# Shaping a minibinder against a peroxiredoxin

Our target was a thioredoxin-dependent peroxiredoxin, an enzyme that reduces peroxides. Its site combined the start of a helix with neighboring loops and strands, rich in basic and hydrophobic side chains.

Target sequence: MKTKELDAEELKEGDAAPDFELKDQDGKSVKLSDFKEKKVVLYFYPKDDTPGCTKEACSFRDHVGAFNDQDAVILGVSLDKADSHKKFISKFQLNFPLLCDEEAKVSKLFGVYKKKNLYARLFWGIERTTFVIDEQGKLKKVFRKVKVDGHTEEVLAALKG

Starting minibinder, 80 residues: GLEKLKDAMEDVEDEAEALPGVDTELLADIVELFKRARTVSDVRRAAREATRQYRRTRNPATREALMSIIYPAGEYLANQ

Computed backbone of the complex, before any changes:
């Protein structure tokens, strides 16, 4: 192995999820290791208050009872700042933390900060990805290039299995 | 086929959400027309609307995102 720093495409089911620390919408520190003994749905999304990201967040919000039944917490991550997250949460009455990864450090650590090509424009951004993390901090399921329709259902199925 | 075209349109919408300056609401509206399409005529109407918005829009990021919709729609229609 050339280095201890690995491409995020190497994160696979069964791997230990990397720990991290990010601030939530209120400036409070959140570490992944704070959720030992719980299942964690860690999802990365491109940008607050856009149609796809809103639909995804609202679907998770609407299923909070089912996630609670699985003893699972939901954490959302984007590159947006805390004030943007606060507005997004308030506007749609979201009921889980949104974490601020403004420098894309955690997104890079999880391998979801990708070069994108839209017609003739190259840019970097978050690829919509969800990690289902078990009570031992292991990646139970990884959903890449997520299509929002039906996603909550497949996440819940992964939590139950 | 039509389902592949719809998948491509959803991919454009997702990619554009991360692009600074793009009018994501406009793209979502256009992509919805393709998602609801059931016939070649529906696709042609959606493509005409995308082209109309492209002609109206001065924002470079939005124009590039619209071309990512217009081009594959045109290829689909040409093969019908």
């Amino acid at each position: 192995m050339k280095t201890k720093e690995l491409d995020a495409e190497e994160l696979k089911e069964g791997d230990a999820a990397p720990d991290f620390e990010l601030k939530d919408q209120d400036g409070k520190s959140v570490k992944l290791s704070d959720f030992k003994e719980k299942k964690v749905v860690l999802y990365f999304y491109p940008k607050d208050d856009t149609p796809g990201c809103t639909k995804e967040a609202c679907s998770f919000r609407d299923h909070v009872g089912a996630f609670n039944d699985q003893d699972a917490v939901i954490l959302g991550v984007s590159l947006d700042k805390a004030d943007s997250h606060k507005k997004f949460i308030s506007k749609f009455q979201l009921n889980f933390p949104l974490l601020c990864d403004e420098e894309a450090k955690v997104s890079k650590l999880f391998g979801v900060y990708k070069k994108k090509n839209l017609y003739a424009r190259l840019f970097w951004g978050i690829e919509r990805t969800t990690f289902v993390i078990d009570e031992q901090g292991k990646l139970k399921k990884v959903f890449r290039k997520v299509k929002v329709d039906g996603h909550t259902e497949e996440v819940l199925a992964a939590l139950k299995g | 086929g039509l389902e592949k075209l719809k998948d491509a349109m959803e991919d454009v919408e997702d990619e554009a959400e991360a692009l600074p300056g793009v009018d994501t609401e406009l793209l979502a509206d256009i992509v919805e027309l393709f998602k609801r399409a059931r016939t070649v005529s529906d696709v042609r109407r959606a493509a005409r609307e995308a082209t109309r918005q492209y002609r109206r829009t001065r924002n470079p990021a939005t124009r590039e995102a619209l071309m990512s919709i217009i081009y594959p729609a045109g290829e689909y229609l040409a093969n019908q």

At the outset, binder helix 1 faced the target's K116, R128 and K147 with acidic residues, helix 2 lay against T50 and P51, and helix 4 met L118, Y119 and R121.

Every structure and binding change here was computed, not measured. Each step made one or two swaps in the best design so far, which we'll call the template.

## Step 1: A28L

We began with A28L, and the predicted effect was negative. This helix 2 alanine had rested against target P51. Leucine may have been too bulky there, but the variant could not be placed reliably.

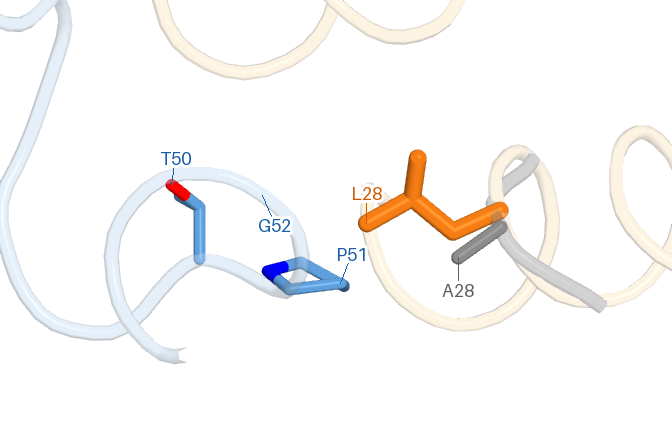
A28L overlaid on the earlier pose near target T50, P51 and G52, with the old side chain gray, the new one orange and target residues blue. In every panel, a dashed line is a polar contact in that particular model; a bond that most other predictions lack is treated as absent in the text.

## Step 2: D7E and E15K

With D7E and E15K in helix 1, the design was expected to be a weaker binder. D7 had grazed target K147, and E15 had formed a salt bridge with target K116. Facing lysines might repel, but the pose was uncertain and neither swap was tested alone.

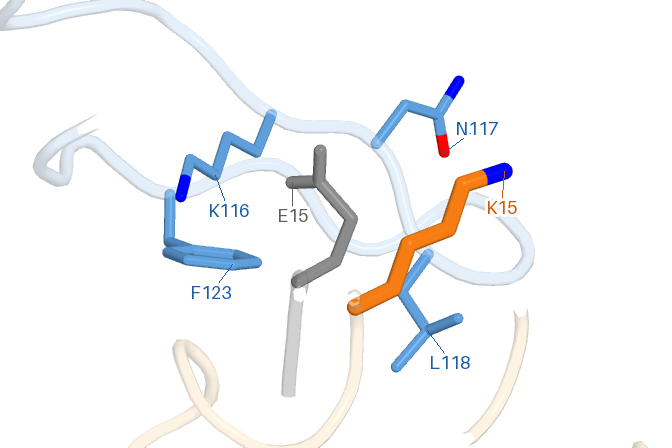
E15K near target K116, L118 and F123.

## Step 3: M67L

For M67L, the predicted effect was neutral, so the template stood. The helix 4 methionine had leaned on target Y119; where leucine sat was unclear.

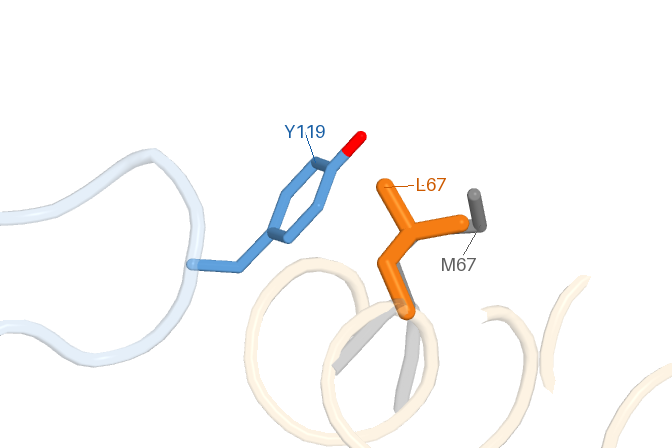
M67L beside target Y119.

## Step 4: T24R

T24R had a negative predicted effect. In helix 2, threonine had touched target T50. A long, positive arginine may suit this basic site poorly, though there was no dependable pose to check.

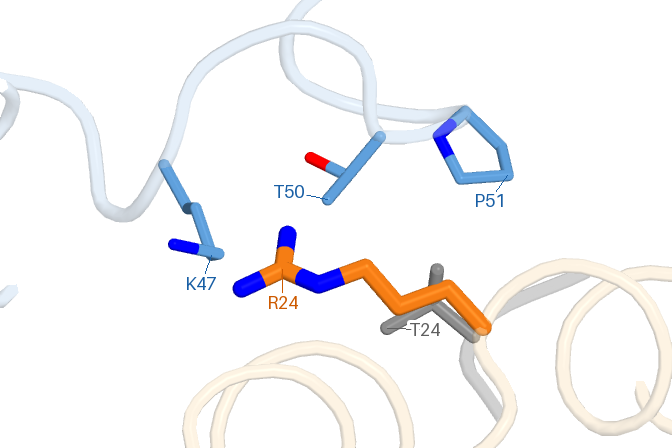
T24R overlaid on the earlier pose near target K47, T50 and P51.

## Step 5: L19E

L19E was expected to make a weaker binder. This loop leucine had nestled against target R121 and F123. The new arrangement was unresolved, but a carboxylate is plausibly a poor partner for phenylalanine's greasy ring.

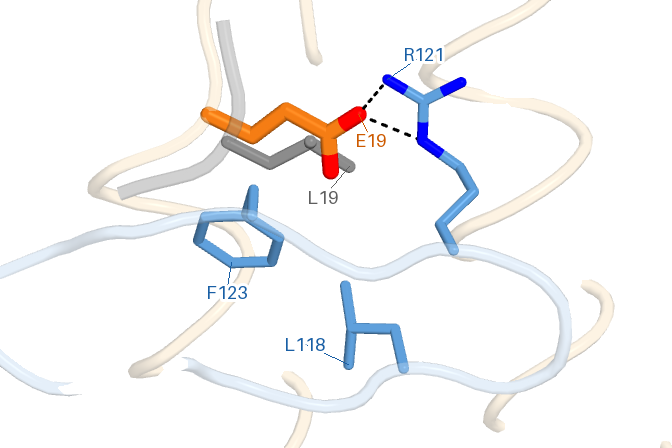
L19E near target L118, R121 and F123.

## Step 6: E64S

With E64S, the predicted effect was positive, and the variant became the template. In helix 4, serine gave up glutamate's salt bridge to target R121 while staying in contact. Binder E15 and L19 now reached target L118, and binder E10 lost its bridge to K147. Perhaps the smaller side chain let the binder settle onto the hydrophobic strand surface.

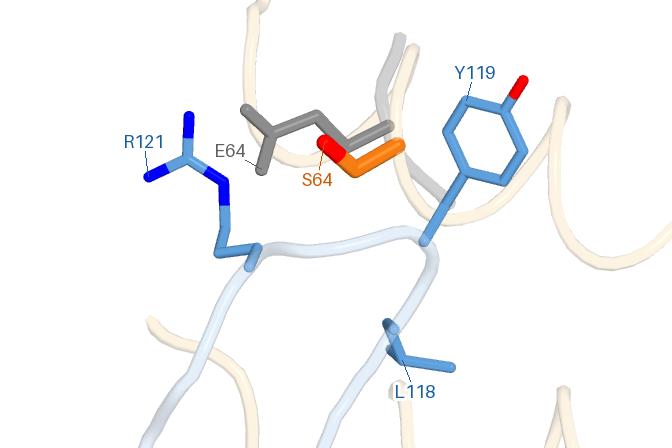
E64S near target L118, Y119 and R121.

## Step 7: D7I and E10G

Together, D7I and E10G had a negative predicted effect. Both acids had brushed target K147, neither replacement held a contact, and binder L19 left target L118. Losing negative charge may have mattered, or glycine may have loosened helix 1.

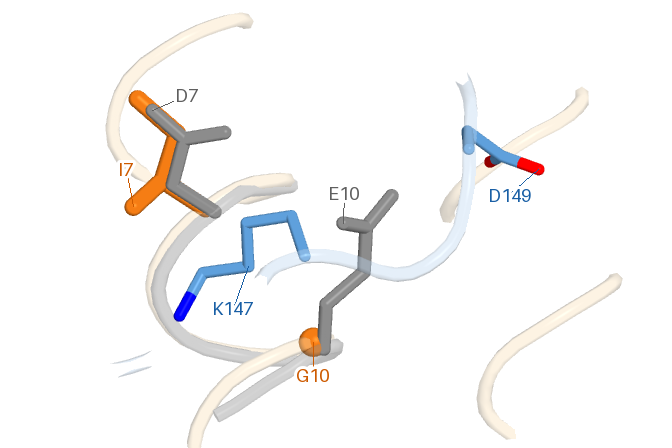
D7I and E10G near target K147 and D149.

## Step 8: E15A

The E15A variant was expected to be a stronger binder and was carried forward. By now E15 lay against target L118 without its original bridge to K116, and alanine kept that contact. Binder E10 gained contact with K147, while binder E17 lost a hydrogen bond to the C53 backbone and L19 slipped off L118. A small, uncharged side chain probably suited the neighboring leucine better.

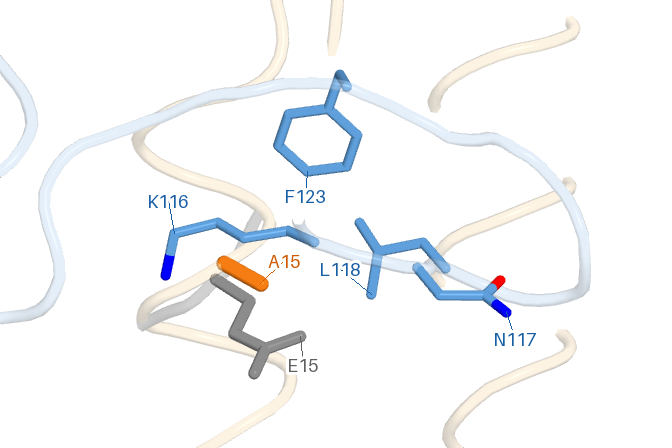
E15A near target K116, L118 and F123.

## Step 9: M67V

M67V was neutral in its predicted effect and was not kept. Valine met target Y119 as methionine had, and binder Y71 joined in. Apparently several hydrophobic shapes could serve here.

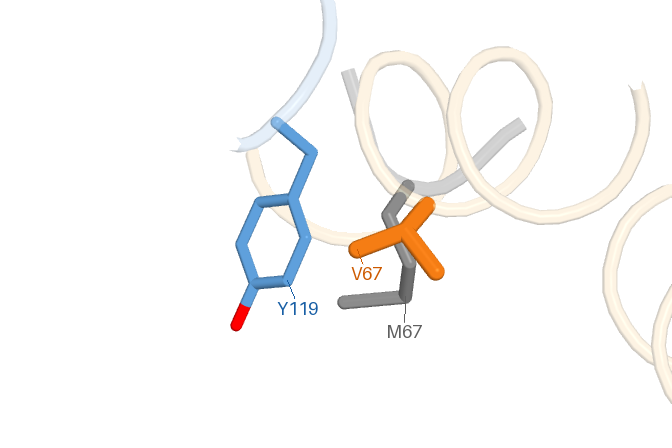
M67V beside target Y119.

## Step 10: D11N

D11N was expected to make neither a stronger nor a weaker binder, so D11 stayed. Asparagine lost the salt bridge to target K147, but binder D7 formed one instead, which may have compensated.

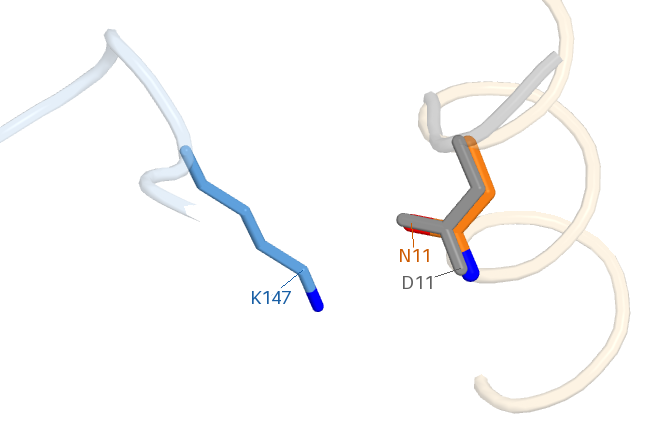
D11N beside target K147.

## Step 11: E17L and T24H

The predicted effect of E17L with T24H was negative. Consider what E17 had been doing: it hydrogen-bonded to target T50 and the G52 backbone, formed a salt bridge with R128 and touched P46. Leucine merely rested on T50. Meanwhile, H24 traded threonine's T50 contact for a glancing one with K47, and binder E25 left P51. The lost polar network was a likely cause, though the swaps were not separated.

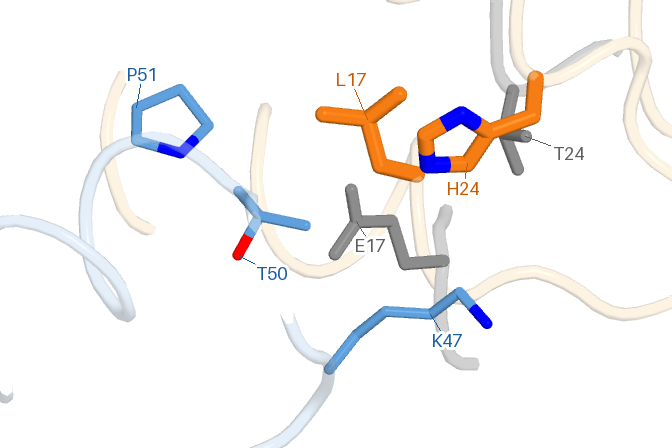
E17L and T24H near target K47, T50 and P51, with the old binder overlaid on the new pose.

## Step 12: E13Q

E13Q had a positive predicted effect and joined the template. Both side chains only skimmed target P51 and G52, so direct contacts explained little. Binder E17 did regain its hydrogen bond to the C53 backbone; removing a charge one helical turn away may have helped it settle.

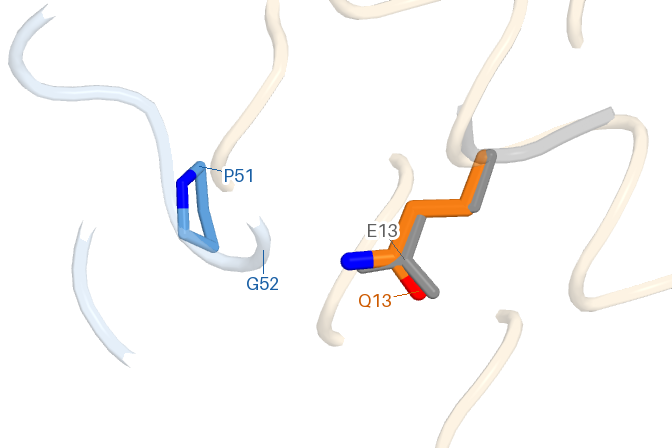
E13Q near target P51 and G52.

## Step 13: S64T

With S64T, a weaker binder was expected. Threonine kept the contact with target R121 and added L118, so more contact did not mean a better prediction. Its branched side chain may have fitted this helical position less comfortably.

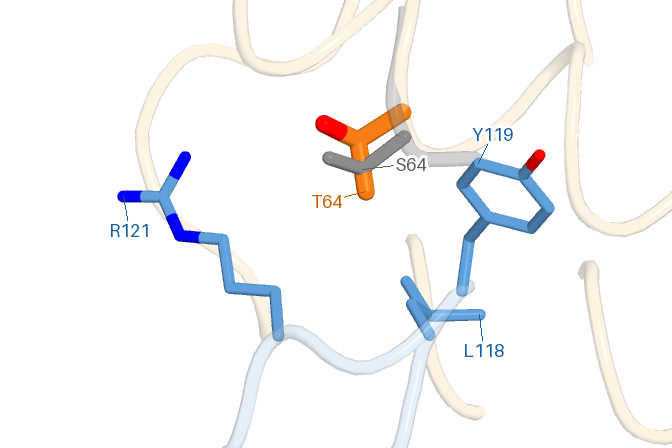
S64T near target L118, Y119 and R121.

## Step 14: L27V and A61L

For L27V with A61L, the predicted effect was positive, and both were carried forward. Position 27, in helix 2, held no lasting target contact before or after. In helix 4, L61 lay against target R121, which alanine had scarcely reached, while binder L19 let go of it. Leucine may have covered arginine's hydrocarbon stem, but we cannot credit either swap alone.

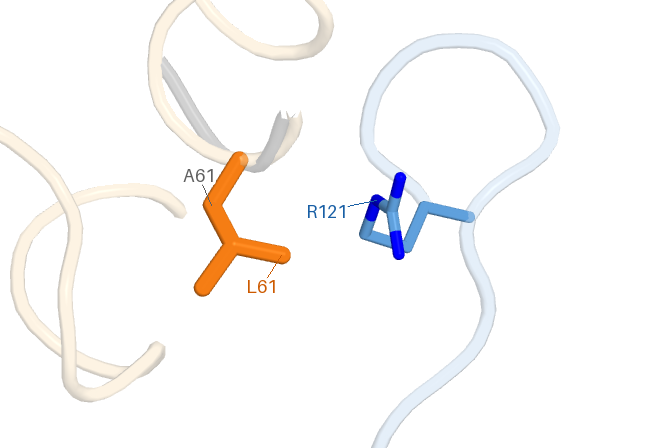
A61L beside target R121.

## Step 15: D14L and E25D

D14L with E25D had a strongly negative predicted effect. Leucine still touched target R128 but could not replace aspartate's salt bridge, and the shorter D25 hardly reached target P51. Binder E17 also lost its hydrogen bonds to T50 and the C53 backbone, suggesting that the disruption spread beyond the swapped positions.

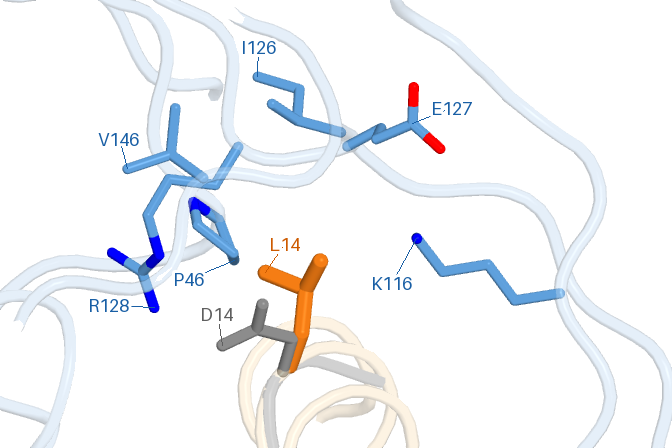
D14L near target P46, I126, R128 and V146.

## Step 16: E17V and S64F

The variant with E17V and S64F was expected to be a much weaker binder. Valine touched target P46, K47 and T50 but made none of glutamate's polar bonds. Phenylalanine only grazed target Y119, whereas serine had by now met L118 and hydrogen-bonded to R121. Binder V12 and S68 gained contact with L118, but T24, E25 and L61 lost their partners. Either swap could have unseated the interface.

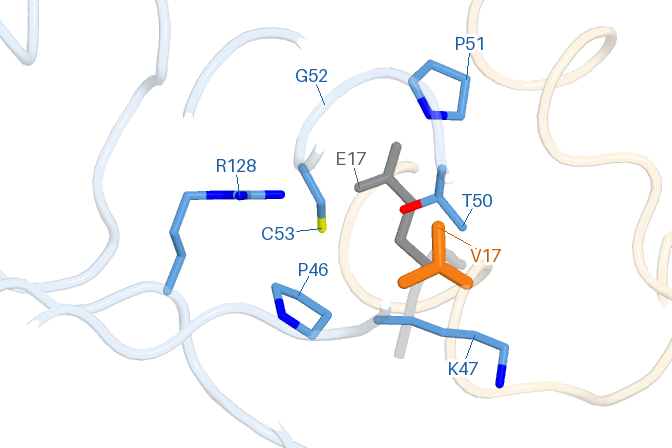
E17V near target T50, G52, C53 and R128.

## Step 17: P60D

The predicted effect of P60D was neutral, leaving the template unchanged. Both residues sat in helix 4 at the fringe of target R121, and the added charge formed no salt bridge.

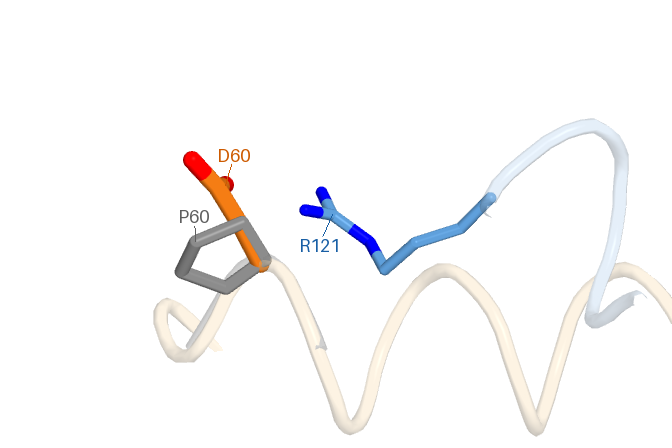
P60D beside target R121.

## Step 18: L19P

L19P gave a negative predicted effect. Proline retained leucine's contact with target F123, and binder A65 gained one with L118, so the contacts did not explain the result. Proline may have constrained the loop unfavorably.

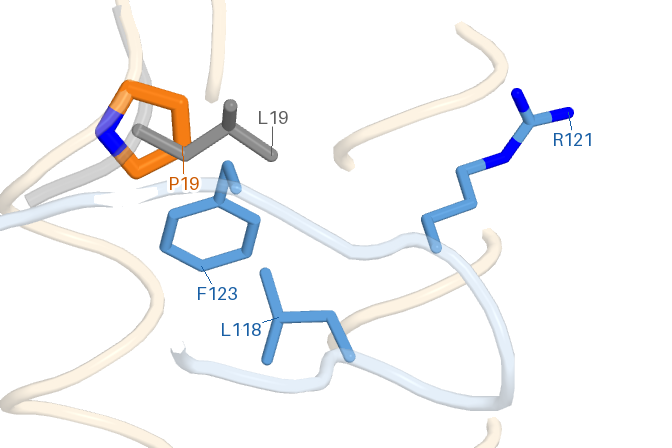
L19P near target L118, R121 and F123.

## The resulting design

The best design was the template from step 14, carrying E13Q, E15A, L27V, A61L and E64S. It was expected to be a much stronger binder than the start, and its interface was modelled with confidence.

Final sequence: GLEKLKDAMEDVQDAAEALPGVDTELVADIVELFKRARTVSDVRRAAREATRQYRRTRNPLTRSALMSIIYPAGEYLANQ

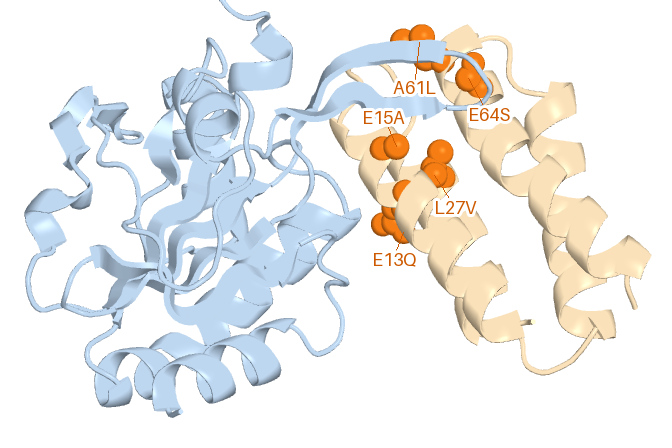
The whole final complex, with the target pale blue, the binder pale orange and side chains that differ from the start as orange spheres.

## What this target wants from a binder

So what did the predictions favor? First, precisely placed acids. Binder D14 and E17 paired with target R128, and E17 also hydrogen-bonded to T50 and the backbone of G52 and C53, where the start of a helix suits a carboxylate. Hydrophobic replacements fared poorly, although always alongside another swap.

Second, they favored dropping acids elsewhere: glutamine at binder position 13, alanine at 15 and a small serine at 64. Near target K147, it seemed enough to keep some acids within reach.

Third, they favored hydrophobic cover around the strands: binder L19 on F123, methionine or a similar residue at 67 on Y119, and L61, introduced with V27, on R121.

The predictions argued against larger side chains at binder positions 24, 28 and 64, against glutamate or proline at 19, and against assuming that every salt bridge is worth keeping.